The target is a DNA-binding protein from Spirulina, possibly a single domain of it.

Target sequence: MWGLTGCGAIADRFTTGGQISHIEAQQAGQSIRLEGQVTQQAAFLEGGAYEVEDSSGRIWVLTTGELPAVGDRLTIQGEIVYEDIGIEGMGEVYIRELERQSR

Starting nanobody, numbered sequentially along the chain: EVQLVESGGGLVQPGGSLRLSCAASGRTSLISYMGWFRQAPGQEREFVALIRTSSGRTDYSDSAKGRFTISRDNAKNTVYLQMNSLKPEDTGVYFCAAISVIEGMKTYWGQGTQVTVSS

Backbone model:
């Protein structure tokens, strides 16, 4: 618990093993590791996106590789991304996949 | 992928009301926001109202605040724009929009529905 609570600067460098619901726009650019199950997916021209759910929430993950199957349980290492839609205060947070492992 | 079908436009007197509808179909799970933009003759398309599909949070242009209300039904694939106290400057083509951030800020547009406010 001590290494995850952010009591010092070292803990603040990493968002590790977290709840999807705690991912915030202000963390954009930070790396994260998360675990969850694929609930849906969508193919793009190259790669695609898949939605991952844990006990706290859901988040979309963008990948350039092959899409996982719906129902797969994954550990994902990625980058938090925030994109503004051009309307004041409105945007979305998602994960850019760097690496994943099937369970 | 996403198709949007608007309805509800028409001719109305100043001070009147109209309710626009927009039904979304296709790959709607990727849609982050739905809403309305309008374009008057000789003008650029301008923002009117948006609703966030995940939370229901709404936002309005200054010209729409207090007169227009955006809402979403329980199915979450249809949005409405209730327009009250209509003025001639509200005249234009109203487009439904659906915005997908994860698809690289892709915006899907409906065909538009004409709203004409005149005496």
């Amino acid at each position: 618990m001590w290494g995850l609570t952010g009591c010092g600067a070292i803990a603040d460098r990493f968002t590790t093993g977290g709840q999807i619901s705690h991912i915030e726009a202000q963390q954009a650019g930070q790396s994260i590791r998360l675990e969850g199950q694929v609930t849906q997916q969508a193919a793009f021209l190259e790669g695609g996106a898949y939605e991952v759910e844990d006990s706290s929430g859901r988040i979309w993950v963008l990948t350039t590789g092959e899409l996982p199957a719906v129902g797969d349980r994954l550990t994902i290492q990625g980058e938090i991304v925030y994109e503004d839609i051009g309307i004041e205060g409105m945007g979305e947070v998602y994960i850019r996949e760097l690496e994943r492992q099937s369970r | 992928e996403v198709q949007l079908v608007e309805s509800g436009g028409g001719l109305v007197q100043p001070g009147g009301s109209l309710r626009l509808s927009c039904a979304a179909s296709g790959r709607t799970s990727l849609i982050s926001y739905m809403g309305w933009f309008r374009q008057a003759p000789g003008q650029e398309r301008e923002f009117v109202a948006l609703i966030r599909t995940s939370s229901g949070r709404t936002d309005y242009s200054d010209s729409a605040k207090g007169r227009f209300t955006i809402s979403r039904d329980n199915a979450k694939n249809t949005v409405y724009l209730q327009m009250n106290s209509l003025k001639p400057e509200d005249t234009g083509v109203y487009f439904c929009a659906a915005i997908s951030v994860i698809e690289g800020m892709k915006t899907y547009w409906g065909q538009g529905t004409q709203v004409t406010v005149s005496s």

All structures and effects on binding described here come from computation, not from experiment.

## Design 1: L30R

L30R, in CDR1, is predicted to impair binding. The binder's Leu30 rests against target Ala42 and Trp60, whereas the arginine variant cannot be placed reliably on the target. A long, charged side chain probably suits this nonpolar patch poorly. The starting sequence remains the working design.

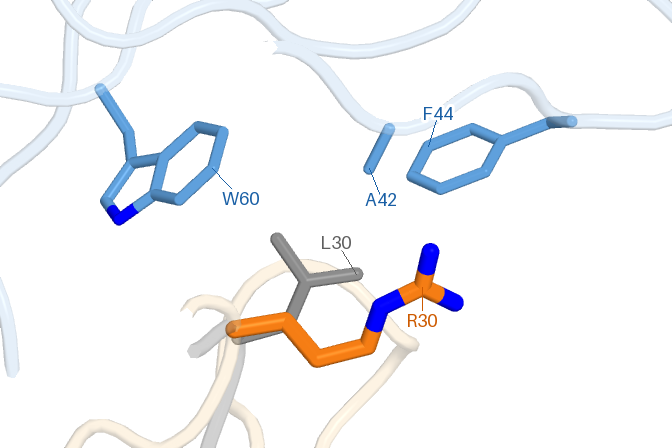
L30R is shown near target Ala42, Phe44 and Trp60, with the old side chain gray, the new one orange and target residues blue. In every panel, a dashed line is a polar contact in that particular model; the text follows the consensus of the predictions, so the two can differ.

## Design 2: M105Y

The CDR3 replacement M105Y is predicted to impair binding severely and is dropped. The binder's Met105 lies against target Ile85, but with tyrosine the model finds no dependable binding arrangement. There may be too little room for a rigid ring.

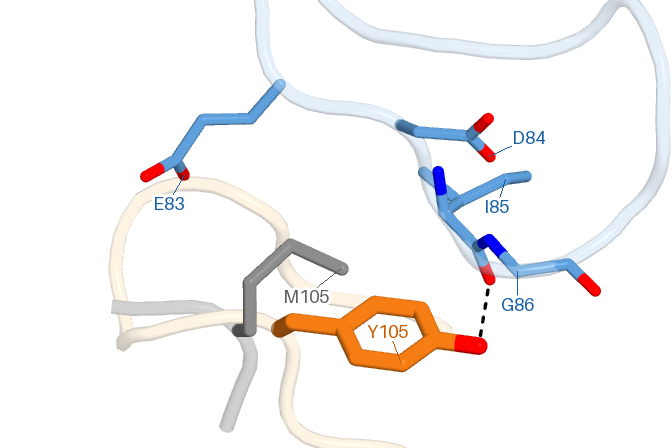
M105Y is shown beside target Glu83, Asp84, Ile85 and Gly86.

## Design 3: L30Q

L30Q is predicted to impair binding, so leucine stays. Glutamine only grazes target Ala42 and Trp60. The binder also loses contacts from Ser32 to target Glu92 and from Ile102 to target Leu62. Since a neutral polar residue fares poorly too, the patch appears to favor hydrophobic character.

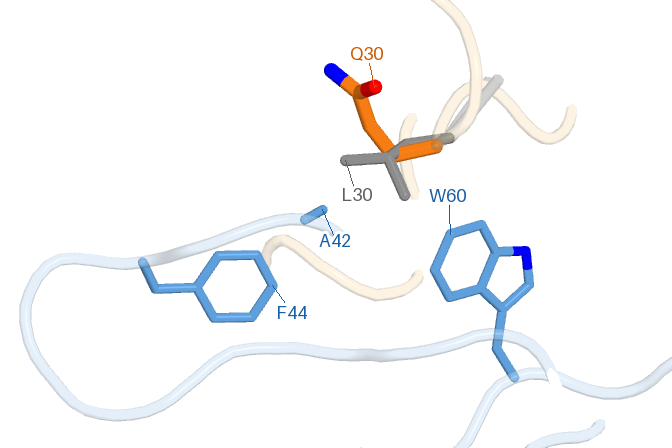
L30Q is shown with target Ala42, Phe44 and Trp60.

## Design 4: Y33N, D59N, V101K

Together, Y33N, D59N and V101K are predicted to impair binding, and none is kept. In CDR1, Tyr33 covers target Ile85, Met90, Gly91 and Glu92 and hydrogen-bonds to the Gly91 backbone, while asparagine engages only Met90. In CDR2, Asn59 keeps target Met90, reaches Ile87 and bonds to the Glu88 backbone. In CDR3, Lys101 retains target Glu92 but trades Glu83 and Tyr94 for Trp60. The new polar contacts may not repay the lost packing, though no replacement can be singled out.

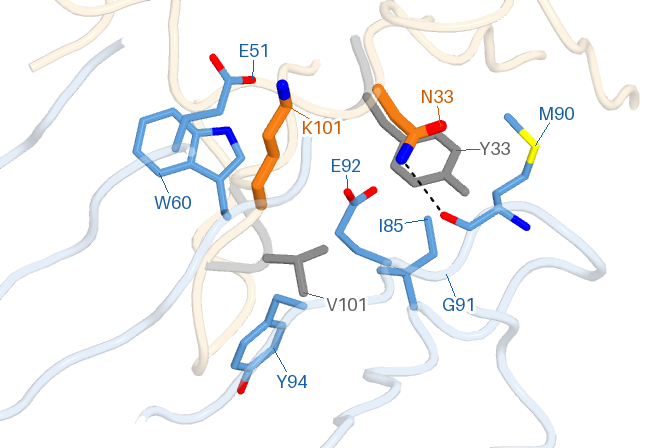
Y33N and V101K are shown among target residues including Trp60, Ile85, Met90, Glu92 and Tyr94.

## Design 5: M105G

M105G is predicted to improve binding and becomes the working design. Glycine gives up methionine's contact with target Ile85 and forms no lasting one of its own, so the contacts do not explain the gain. Given the tyrosine result, less crowding or a more relaxed CDR3 loop is plausible.

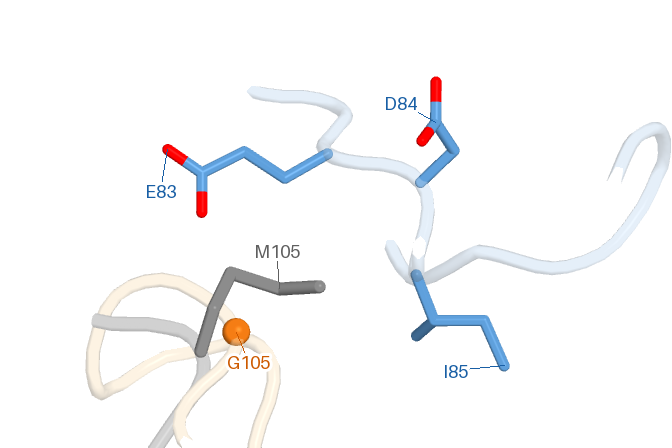
M105G is shown next to target Glu83, Asp84 and Ile85.

## Design 6: S29F, Y33F, D59G

Combining S29F, Y33F and D59G is predicted to leave binding essentially unchanged, and the working design stands. In CDR1, Phe29 adds target Gln40 to serine's contact with Trp60. Phe33 keeps target Ile85, Met90 and Gly91 but loses the hydroxyl's hydrogen bond. Gly59 only brushes target Glu88 and Met90. Elsewhere, the binder's Arg52 gains a bond to the target Gly91 backbone, while its Arg27 loses one to the Ala43 backbone. Gains and losses may cancel.

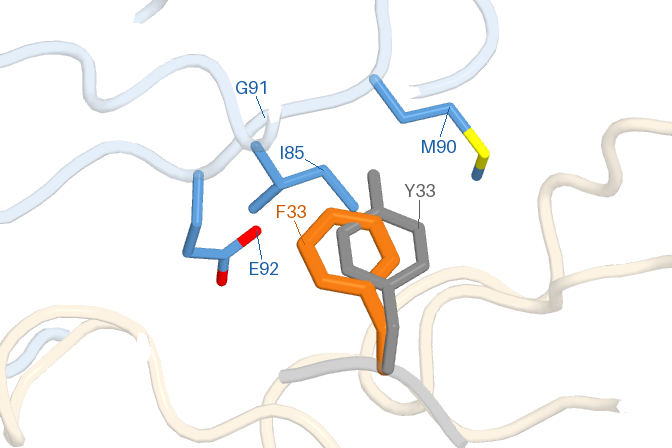
Y33F is shown against target Ile85, Met90, Gly91 and Glu92.

## Design 7: S29F, L30A, I99L

The set S29F, L30A and I99L is predicted to impair binding greatly and is discarded. In the working design, Ser29 meets target Trp60, Leu30 meets Ala42, Phe44 and Trp60, and Ile99 in CDR3 meets Ile85. The variant yields no trustworthy complex. S29F was tolerated in design 6, so suspicion falls on the shortened side chain at 30 or the reshaped one at 99.

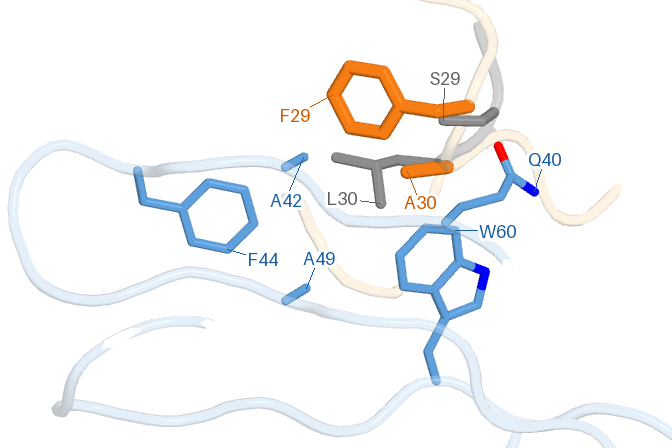
S29F and L30A are shown near target Gln40, Ala42, Phe44, Ala49 and Trp60.

## Design 8: L30S, Y33F, S55T

L30S with Y33F and S55T is predicted to impair binding, and the set is not retained. Ser30 keeps target Trp60 but loses Ala42 and Phe44. Phe33 again preserves the ring's contacts without the hydrogen bond, and neither serine nor threonine at CDR2 position 55 engages the target consistently. Earlier results make the loss of Leu30 the likeliest cause.

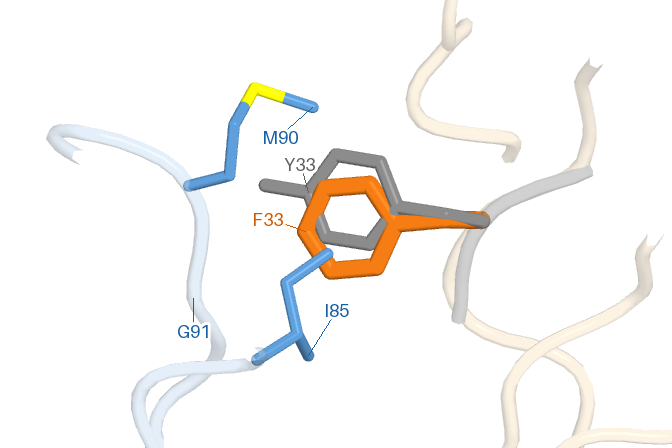
Y33F is shown with target Ile85, Met90 and Gly91.

## Design 9: I99L

On its own, I99L is predicted to impair binding sharply, so isoleucine stays. Both isomers contact target Ile85, and the only loss is between the binder's Leu30 and target Phe44, which hardly explains so large an effect. Isoleucine's branch near the backbone may help shape CDR3. This replacement could also account for design 7.

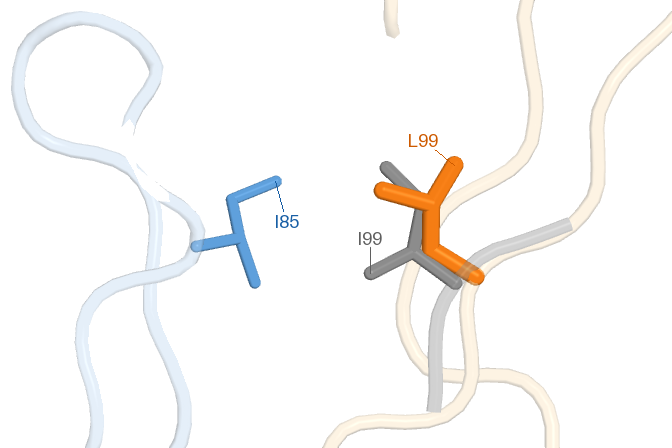
I99L is shown beside target Ile85.

## Design 10: L50V, I99E, I102L

L50V, I99E and I102L are jointly predicted to impair binding severely and are dropped. Beforehand, Leu50 in CDR2 touches target Met90, Ile99 touches Ile85, and Ile102 in CDR3 lies against Trp60, Leu62 and Tyr94. Afterward, the binder's placement is uncertain. A charge at the sensitive position 99 is a plausible cause, but the other replacements may contribute.

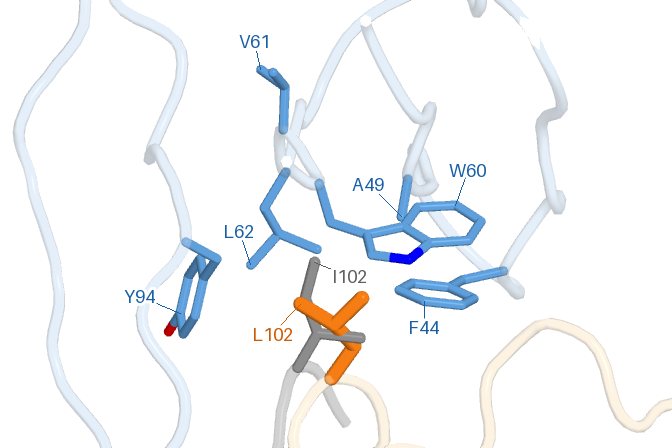
I102L is shown among target residues including Ala49, Trp60, Leu62 and Tyr94.

## Design 11: Y33S

Y33S is predicted to impair binding greatly and is not adopted. Serine hydrogen-bonds to target Glu92 but gives up tyrosine's contacts with Ile85, Met90 and Gly91. The binder's Leu30 and Ile102 also lose target Trp60 and Leu62, respectively. Set beside the phenylalanine variants, this suggests that the ring matters more than the hydroxyl.

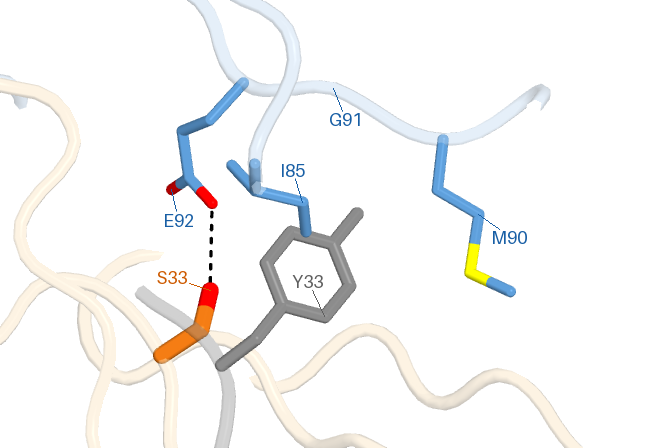
Y33S is shown facing target Ile85, Met90, Gly91 and Glu92.

## Design 12: Y33F, D59G, G105N

Y33F, D59G and G105N together are predicted to improve binding, and all enter the working design. Phe33 keeps the ring's contacts, while the binder's Arg52 now bonds to the target Gly91 backbone in place of the tyrosine. Gly59 retains only a faint contact with target Met90. Unlike glycine, Asn105 touches target Ile85 and hydrogen-bonds to the Asp84 backbone. The other two replacements also appeared in the neutral design 6, which points toward the compact asparagine without isolating its effect.

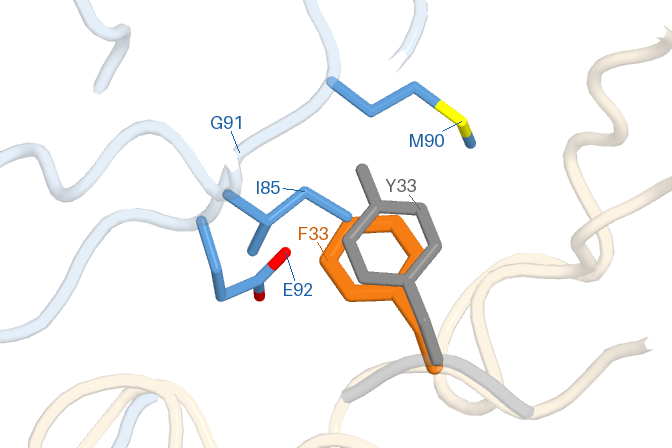
Y33F is shown alongside target Ile85, Met90, Gly91 and Glu92.

## Design 13: R52Y

In CDR2, R52Y is predicted to improve binding and is carried forward. Tyrosine gives up arginine's salt bridge with target Glu92, keeps a bond to the Gly91 backbone and adds contact with Met90. The binder's Ser54 now hydrogen-bonds to Glu92, and its framework Phe47 regains Met90. Covering the methionine may be worth more than the salt bridge, especially while the glutamate still has a partner.

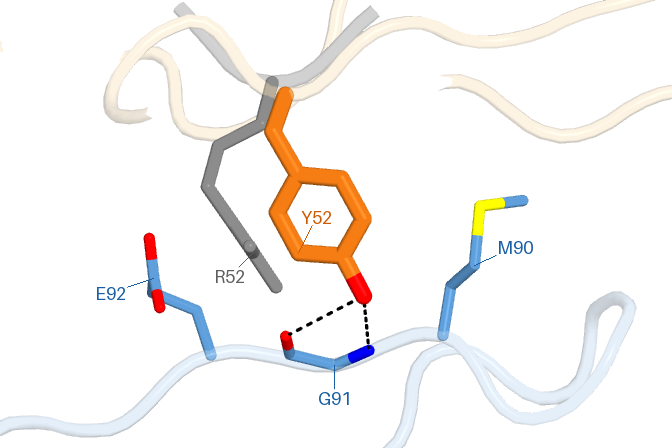
R52Y is shown with target Met90, Gly91 and Glu92.

## Design 14: G59W, V101S, E103M

The combination of G59W, V101S and E103M is predicted to impair binding and is set aside. Trp59 meets target Met90 more fully than glycine does. Ser101 keeps target Glu83 and hydrogen-bonds to Glu92, and Met103 in CDR3 preserves the contact with target Phe44. However, the binder's Tyr52 shifts from target Met90 and Gly91 to Glu92. That shift or the loss of valine's nonpolar bulk could be responsible.

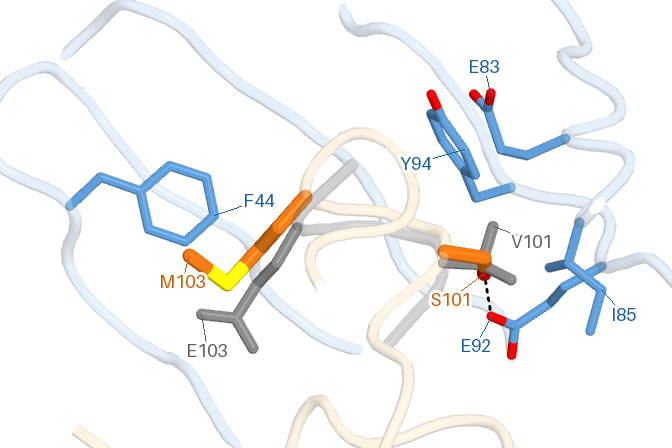
V101S and E103M are shown near target Phe44, Glu83, Ile85, Glu92 and Tyr94.

## Design 15: L30H, Y52M, V101Y

L30H, Y52M and V101Y are predicted to impair binding severely as a group, and none is kept. They remove the leucine at target Trp60, the tyrosine at Met90 and Gly91, and the valine at Glu83 and Glu92. No reliable complex emerges, so the cost cannot be divided among them.

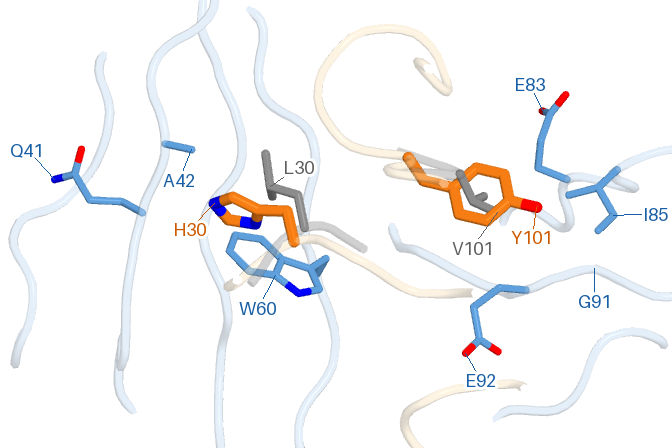
V101Y and L30H, with the variant laid onto the earlier design's pose, are shown near target residues including Ala42, Trp60, Glu83 and Glu92.

## Design 16: R27I, F33Q, Y52R

Making R27I, F33Q and Y52R together is predicted to impair binding greatly, and the working design is unchanged. In CDR1, Ile27 loses arginine's contact with target Ala42 and its bond to the Ala43 backbone. Gln33 keeps target Ile85 but replaces the ring's cover of Met90 and Gly91 with a bond to the Met90 backbone. Arg52 restores the salt bridge to target Glu92 but loses the Gly91 bond. Designs 11 and 13 suggest that removing either aromatic ring contributes.

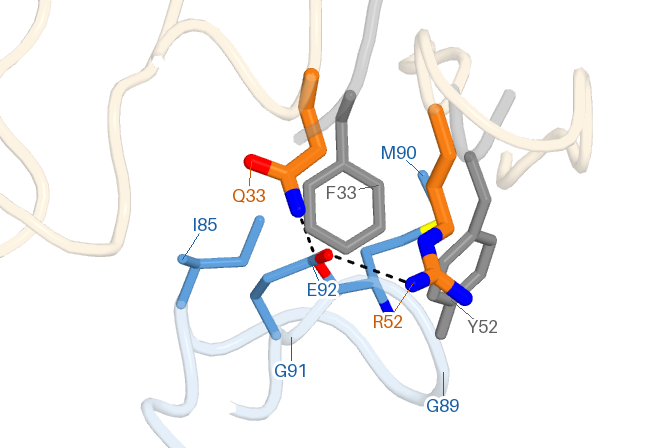
F33Q and Y52R are shown with target Ile85, Gly89, Met90, Gly91 and Glu92.

## Design 17: V101Q

V101Q is predicted to impair binding sharply, so valine stays. Where valine simply rests against target Glu83 and Glu92, glutamine forms backbone hydrogen bonds there and also reaches Ile85 and Gly91. Meanwhile, the binder's Arg27 and Ser29 lose target Ala42 and Trp60, respectively. Valine's compact, nonpolar shape may seat the binder better than added hydrogen bonds do.

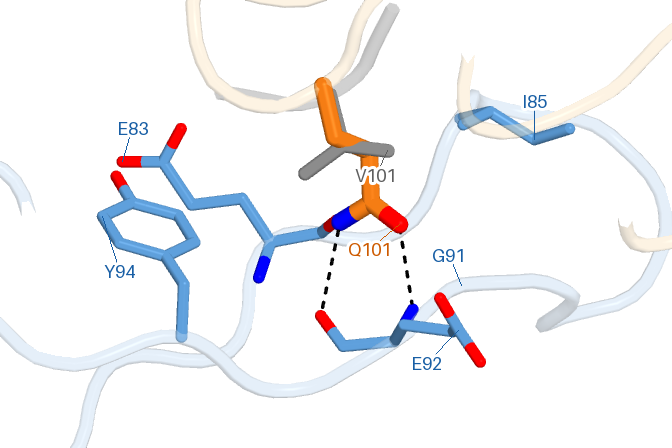
V101Q is shown among target Glu83, Ile85, Gly91, Glu92 and Tyr94.

## Overall result

Design 13 is the best overall, differing from the start by Y33F, R52Y, D59G and M105N. It is predicted to improve binding greatly over the starting nanobody, and its interface is modelled with confidence.

Final sequence: EVQLVESGGGLVQPGGSLRLSCAASGRTSLISFMGWFRQAPGQEREFVALIYTSSGRTGYSDSAKGRFTISRDNAKNTVYLQMNSLKPEDTGVYFCAAISVIEGNKTYWGQGTQVTVSS

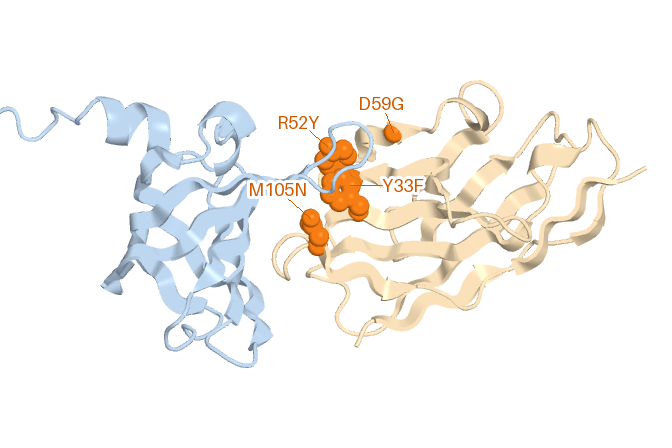
The final complex is shown with the target pale blue, the binder pale orange and the side chains that differ from the start as orange spheres.

The predictions favor a binder that covers two largely nonpolar regions of the target. Around target Phe44 and Trp60, they favor leucine at binder position 30, accompanied by Ile102 and by Arg27 at the Ala43 backbone, although these last two were changed only in combinations. Around target Ile85, Ile87 and Met90, they favor aromatic rings at binder positions 33 and 52, supported by Phe37, Phe47 and Leu50. In CDR3, they favor the branched Ile99 and Val101, and a small residue at 105, such as an asparagine that can bond to the target Asp84 backbone.

The predictions weigh against polar or smaller residues at binder position 30, loss of the ring at 33, even a leucine at 99, polar residues at 101 and bulk at 105. Although the site includes acidic residues, hydrogen bonds or salt bridges gained at the expense of well-fitted nonpolar contacts are not expected to strengthen binding.